Redesigning antibody loops against a DUF3144 protein

The target was a DUF3144 domain-containing protein from Hyphomicrobiales, possibly a single domain of it: MNGTENGTARTDKSSETEKFVRLADRFIRVANSANSKLLATDIHMAFLYGAARYNAFVAKNVMDVDDHEAFVTEMAAAYTEMLRNHLADPSV

The starting antibody Fv, numbered sequentially along each chain: VH: EVHLVESGGALVKPGGSLKLSCAASGFIILINRMSWVRQTPDKRLEWVATIGRGGGTTYYPDSVKGQFTISRDNAKNTLYLQMSSLKSEDTAMYYCSIRGLVFKTYWGQGTSVTVSS VL: DVLMTQTPLSLPVSLGDQASISCKSSQSVLYNNYYDSLEWYLQKPGQSPKLLVYKASSRASGVPDRFSGSGSGTDFTLKISRVEAEDLGTYYCFQSGPSTSAFGGGTKLEIK

The predicted pose of the binder on its target:
């Protein structure tokens, strides 16, 4: 099947995680492409800068978060846990 | 919309085992911490397990440590609780729960576990 | 494990009264040296618990200003300045740490 919609309604619900991972993979592919001209040690900091800026935009303009420091605390905790998990992953 | 549906609750004999499931939709468990909370017949709430993002780390209170095992299947977006050596004090309604962004909390409807001879 | 002691267990009131509920923890609930990770929930019959207060004193979205949380460290209080019929139910304090969490024993707020 060439990706027609006749089998996708149920799969779309069960593949929420797949769609999320594919989006994250697209960001990584952008970084890998940039690595042909830029150092990975510059690129990973550009990721961090961009994530901070975009997450601030979401907090202020999409979610209308009142308590910015609670948001910062939660996002930092989430990032810390995920980074440790990936550092422990032997396939990385 | 976030929806959590627990299943697998049953009547079991003391010493028995049971595995509970919690299916999530509208919510990605891969990037979130998930918990099990139980409510006993006297209406007391007790936290019984948490699993960290990605499933690498688990936490339990002393009362169930070594007895319960929390796990997840990220691809199926499903949380589990394996219970063993069940005792009458484990009789409760078992809920899965998640604390989302900005202190939002989500709970399932619960699944009933009764431990009785 | 942190032990949460909640008093009273039952609190009969008349509508319009002030109500006060106490929650004491066996150890500090300070999270990351920044905020007290102490929450208050209301559970009505047939419903799941609903968040009223987080960080000890911050009201959750949509919660009326007659609810106020206070305290720090190990001693916490929830006050309802004028009880309304919709406020009846069972209140729980809840502590979450980086590893473990704990609920208080509950306080049933009911009409006398």
């Amino acid at each position: 099947m060439n990706g027609t919609e006749n089998g996708t309604a149920r799969t779309d619900k069960s593949s929420e995680t797949e769609k999320f991972v594919r989006l994250a993979d697209r960001f990584i592919r952008v970084a890998n492409s940039a690595n042909s001209k830029l150092l990975a040690t510059d690129i990973h900091m550009a990721f961090l800068y961009g994530a901070a800026r975009y997450n601030a935009f979401v907090a202020k303009n999409v979610m209308d978060v009142d308590d910015h420091e609670a948001f910062v605390t939660e996002m930092a905790a989430a990032y810390t846990e995920m980074l440790r998990n990936h550092l422990a992953d032997p396939s990385v | 919309e976030v929806h959590l549906v627990e299943s697998g609750g049953a009547l079991v004999k003391p010493g028995g085992s049971l595995k509970l499931s919690c299916a999530a939709s509208g919510f990605i468990i891969l990037i979130n911490r998930m918990s099990w909370v139980r409510q006993t017949p006297d209406k007391r709430l007790e936290w019984v397990a948490t699993i960290g993002r990605g499933g690498g780390t688990t936490y339990y209170p002393d009362s169930v440590k070594g007895q319960f095992t929390i796990s997840r299947d990220n691809a199926k977006n499903t949380l589990y609780l394996q219970m063993s050596s069940l005792k009458s004090e484990d009789t409760a309604m078992y809920y899965c729960s998640i604390r989302g962004l900005v202190f939002k909390t989500y709970w399932g409807q619960g699944t009933s576990v009764t431990v009785s001879s | 494990d942190v032990l949460m002691t909640q008093t009273p267990l039952s609190l009969p009131v008349s509508l319009g009264d002030q109500a006060s509920i106490s929650c004491k923890s066996s150890q500090s609930v300070l999270y990351n040296n920044y905020y007290d990770s102490l929450e208050w929930y209301l559970q009505k019959p047939g419903q799941s618990p609903k968040l009223l207060v987080y960080k000890a004193s911050s009201r959750a979205s949509g919660v009326p200003d007659r609810f106020s949380g206070s305290g720090s460290g190990t001693d916490f209080t929830l006050k309802i300045s004028r009880v309304e019929a919709e406020d009846l139910g069972t209140y729980y304090c809840f502590q979450s740490g980086p590893s473990t969490s704990a609920f208080g024993g509950g306080t049933k707020l009911e009409i006398k």

All structures and outcomes here were predicted by computer, and none was checked by experiment.

Step 1 was heavy F103R, in CDR-H3. The starting design, which served as the baseline, could not be placed reliably on the target, so F103 had no known partners. The modelled interface deteriorated. The variant's placement was just as uncertain, so trading an aromatic ring for a flexible positive charge yielded no contacts to interpret.

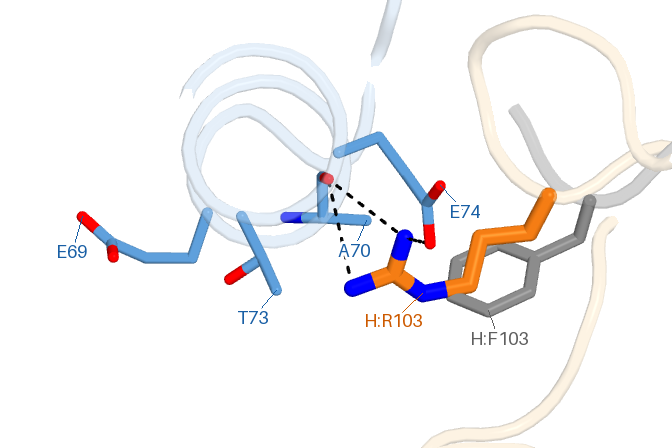
Heavy F103R near target E69, A70, T73 and E74, with the old side chain in gray, the new one in orange and target residues in blue. The close-ups each come from a single predicted structure, whose polar contacts are dashed; some don't hold up in repeat predictions, and the text doesn't count them.

Step 2, heavy R53G, removed a CDR-H2 side chain whose contacts were likewise unknown. This made the modelled interface deteriorate, and the binder still found no dependable position. Glycine gives up arginine's charge and reach while loosening the backbone, and any of those changes might have mattered.

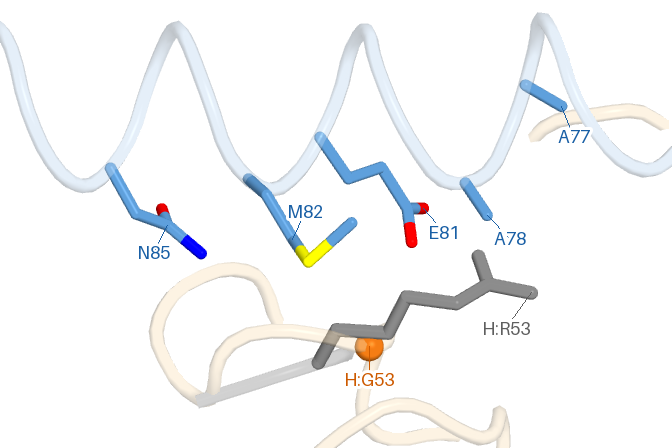
Heavy R53G with target A77, A78, E81, M82 and N85.

Step 3 paired heavy L30M in CDR-H1 with light Y31V in CDR-L1, neither at a site with established contacts. The modelled interface deteriorated, again without a settled pose. Methionine is a more flexible stand-in for leucine, while valine lacks tyrosine's ring and hydroxyl, but their effects could not be separated.

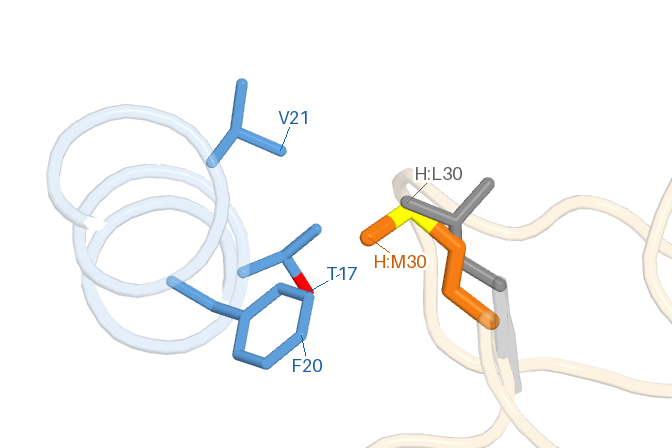
Heavy L30M beside target T17, F20 and V21.

Step 4, heavy I28E/L101K, put charges in place of hydrophobic residues in CDR-H1 and CDR-H3, whose partners were undetermined. The result was a deterioration of the modelled interface. Charged groups are costly to bury without a partner, though with no trustworthy pose that explanation remained a guess.

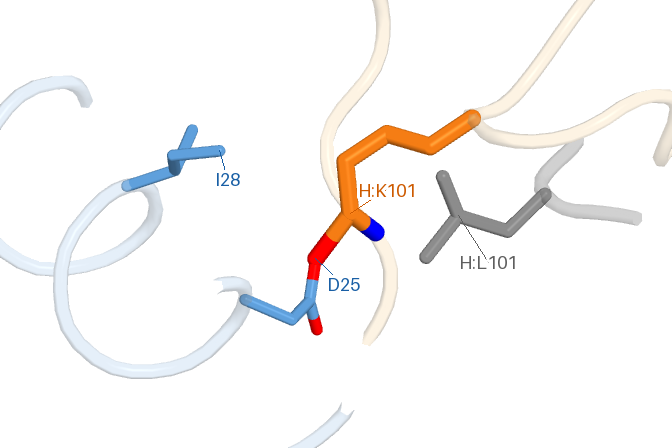
Heavy L101K near target D25 and I28, with the old binder laid onto the new pose.

Step 5 was heavy R53Y/V102D, in CDR-H2 and CDR-H3, where neither old residue had reliable contacts. Here too the modelled interface deteriorated. The pair removed a positive charge and added a negative one, but the binder's position stayed unclear and offered no explanation.

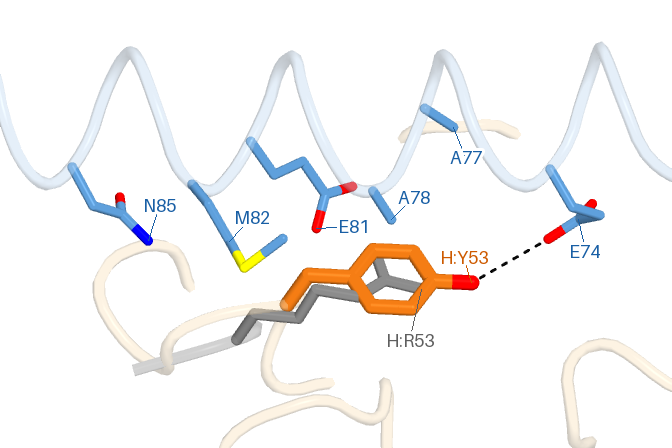
Heavy R53Y with target E74, A77, A78, E81, M82 and N85.

In step 6, heavy R33Y/R53Y exchanged arginines of unknown role in CDR-H1 and CDR-H2 for tyrosines. The modelled interface deteriorated, and no clear pose emerged. Tyrosine is common in antibody binding sites, but it cannot form the salt bridges that arginine can.

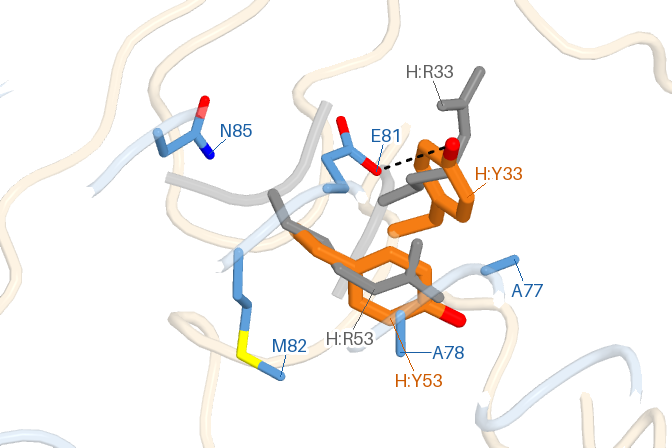
Heavy R33Y/R53Y with target A77, A78, E81, M82 and N85.

Step 7, heavy R53G/G54L, shifted the bulk in CDR-H2 along by one position, again at residues with no assigned partners. Against the baseline, the modelled interface deteriorated and the placement remained doubtful. R53G had already been unfavorable alone, so this said little about leucine at heavy position 54.

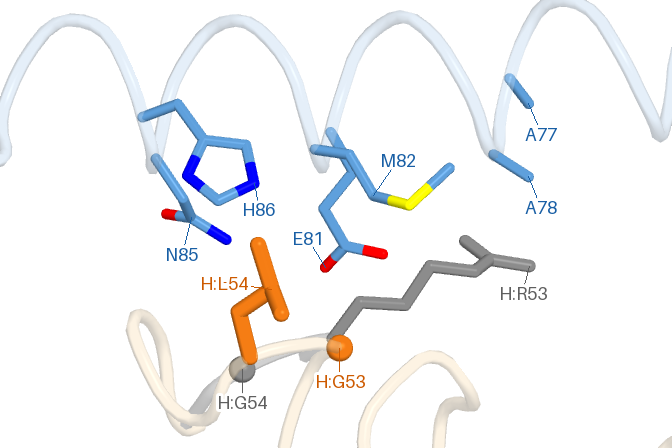
Heavy R53G/G54L with target A77, A78, E81, M82, N85 and H86.

Step 8 made the single replacement heavy R33G, removing a CDR-H1 arginine with no dependable contacts. The modelled interface deteriorated. Although the pose was still unresolved, every variant lacking heavy R33 or R53 had now fared worse, suggesting that these long, positive side chains were useful.

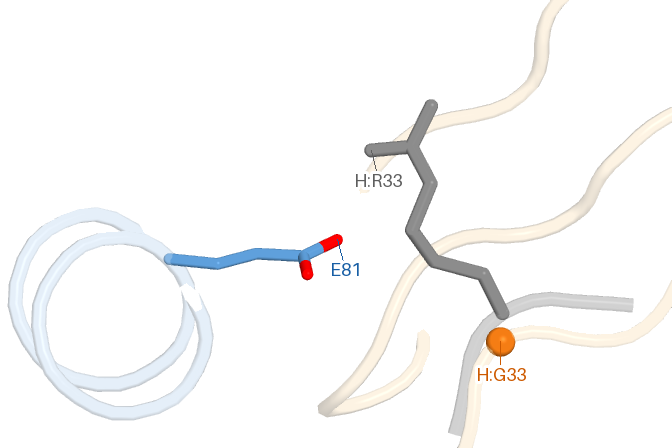
Heavy R33G near target E81.

Step 9 was light Y34S, in CDR-L1, where the tyrosine had no identifiable partner. The modelled interface improved, and this variant became the baseline. The binder now had a pose that could be interpreted, with light S34 grazing T73 on a target helix. So faint a contact hardly explained the gain. Perhaps the bulky ring had obstructed a close approach, whereas serine kept a hydroxyl in much less space.

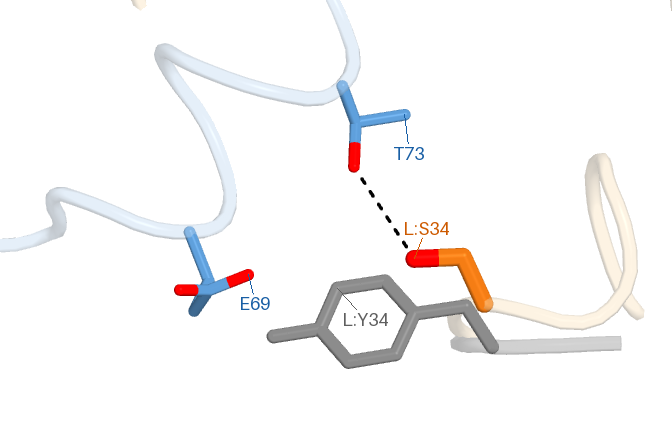
Light Y34S beside target E69 and T73.

Step 10, heavy G26F/G54I, added hydrophobic side chains in CDR-H1 and CDR-H2. Heavy G26 had only brushed target E16, and heavy G54 had only brushed target N85. The modelled interface improved, and both replacements entered the baseline. F26 still made only glancing contact with E16, but I54 nestled against target M82, N85 and H86. Elsewhere, light Y54 lost a hydrogen bond to target D67. Isoleucine covering the methionine and its helical neighbors seemed the likelier source of the gain, although the pairing left that unproven.

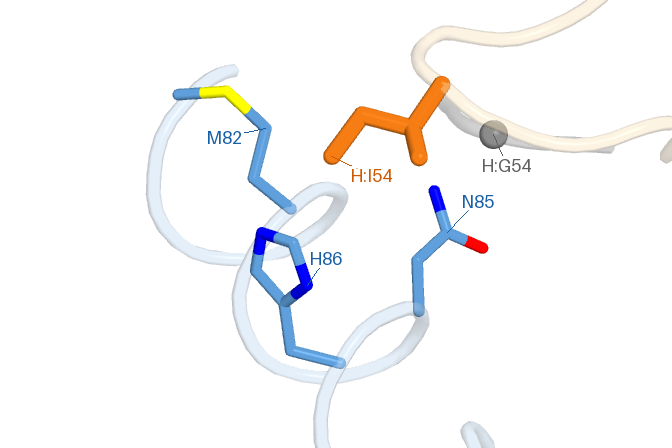
Heavy G54I with target M82, N85 and H86.

Step 11, heavy I54H, replaced the isoleucine lying against target M82, N85 and H86. The modelled interface deteriorated sharply, and the baseline was kept. With histidine there, the binder could no longer be positioned with confidence. A flat, polar ring was probably a poor substitute for a branched hydrocarbon on this patch.

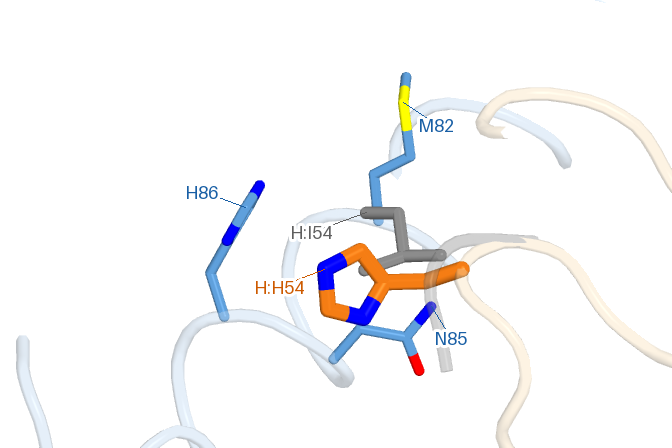
Heavy I54H with target M82, N85 and H86.

Step 12 was light N32T, at a CDR-L1 residue in faint contact with target T73 and A77. The modelled interface was essentially unchanged, so the asparagine stayed. Threonine made no consistent contact with the target. Light S34 lost a hydrogen bond it had been making to target T73, while light Y54 regained its bond to target D67. Those shifts may have offset each other, and N32 itself appeared to contribute little.

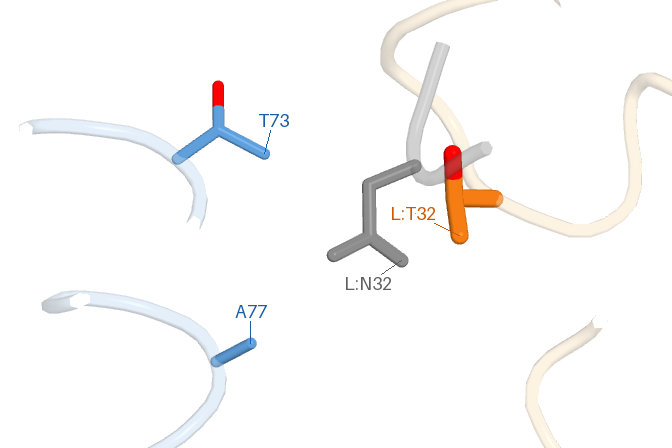
Light N32T near target T73 and A77.

Step 13, heavy I28T, changed a CDR-H1 residue that rested against target E16 and F20. The modelled interface improved, and the threonine joined the baseline. It kept both contacts and also reached target T17, to which it formed a hydrogen bond. Heavy N77, in the framework, gained a hydrogen bond to T17 as well. Threonine is branched like isoleucine but carries a hydroxyl, which likely suited a helical surface where polar residues sit beside an aromatic ring.

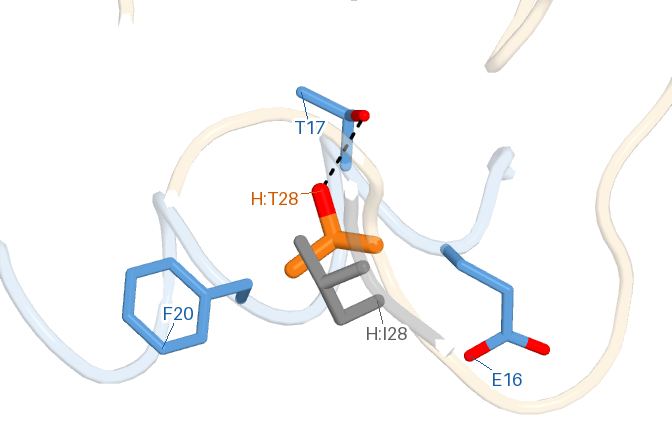
Heavy I28T with target E16, T17 and F20.

Step 14, heavy F26G/I54G, restored the original glycines. F26 had been skimming target E16, while I54 lay against target M82, N85 and H86. The modelled interface deteriorated markedly, and the baseline stood. G26 skimmed E16 much as phenylalanine had, but G54 kept only a light touch on N85. Heavy R53 also lost its packing against target M82, while heavy N77 came to rest against target E16. The uncovering of M82 was the most plausible cause, in keeping with the histidine result, though a contribution from position 26 could not be excluded.

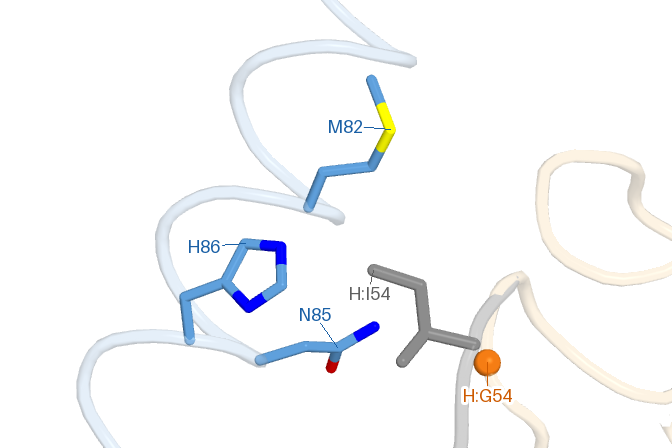
Heavy I54G with target M82, N85 and H86.

Step 15 combined heavy T28V with light Y31P. Heavy T28 had contacted target E16, T17 and F20, with a hydrogen bond to T17, and light Y31 had leaned on target T73. The modelled interface deteriorated, and neither replacement was kept. V28 still met E16 and F20 but not T17, with which heavy L30 also lost its packing and heavy N77 its hydrogen bond. P31 had no lasting target contact, and light S34 lost its hydrogen bond to T73. New hydrogen bonds, a backbone one between heavy F26 and target E16 and one between light Y54 and target D67, did not make up the difference. Valine is nearly threonine's shape without the hydroxyl, so the losses at T17 fitted a role for that group, but the proline could also have caused the decline.

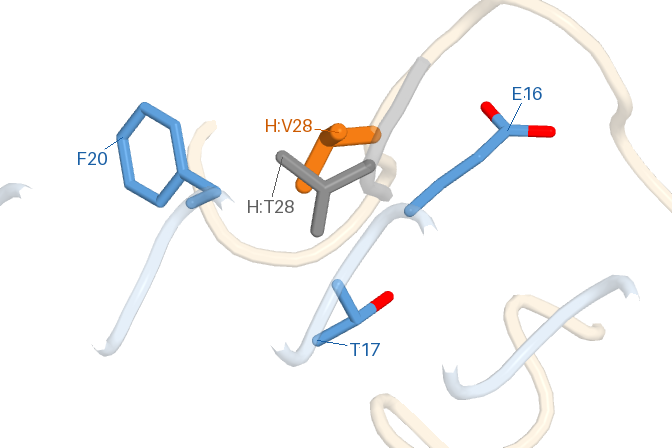
Heavy T28V with target E16, T17 and F20.

The best design was the baseline from step 13, carrying heavy G26F/I28T/G54I and light Y34S. Its modelled interface had improved greatly over the start, although it was predicted with only moderate confidence.

Its sequence was: VH: EVHLVESGGALVKPGGSLKLSCAASFFTILINRMSWVRQTPDKRLEWVATIGRIGGTTYYPDSVKGQFTISRDNAKNTLYLQMSSLKSEDTAMYYCSIRGLVFKTYWGQGTSVTVSS VL: DVLMTQTPLSLPVSLGDQASISCKSSQSVLYNNSYDSLEWYLQKPGQSPKLLVYKASSRASGVPDRFSGSGSGTDFTLKISRVEAEDLGTYYCFQSGPSTSAFGGGTKLEIK

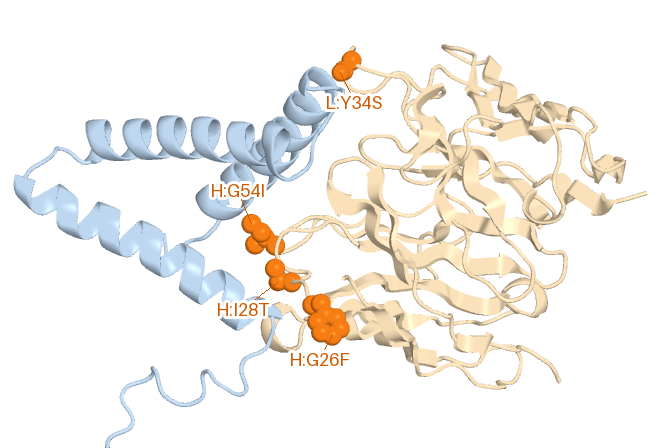
The whole final complex, with the target in pale blue, the binder in pale orange and side chains that differ from the start as orange spheres.

On this target, the predictions favored hydrophobic cover for F20 and M82, with polar partners close by. On the heavy chain, I54 lay against target M82, N85 and H86, I31 spanned target F20 and M82, and L30 met target T17 and F20. Heavy position 28 did best with a small, branched side chain able to hydrogen bond to target T17, supported by framework N77. Heavy N74 and A75 added backbone hydrogen bonds with target T17 and S15, respectively.

The target's acidic residues were matched by positive charges. Heavy R33 and R53 formed salt bridges with E81, and light K55 formed one with D67 in a target loop. In CDR-H3, the predictions favored keeping the hydrophobic residues, with L101 against target M75, V102 against M63 and V65, and F103 against A70 and E74. Around target T73, they favored a small hydroxyl-bearing residue at light position 34, flanked by the rings of light Y31 and Y35.

The predictions argued against histidine at heavy position 54, tyrosine at light position 34 and the loss of either heavy R33 or R53. Glycine at heavy position 54, charges at heavy positions 101 to 103 and removal of light Y31 also looked best avoided, though most of that evidence came from paired replacements or uncertain poses.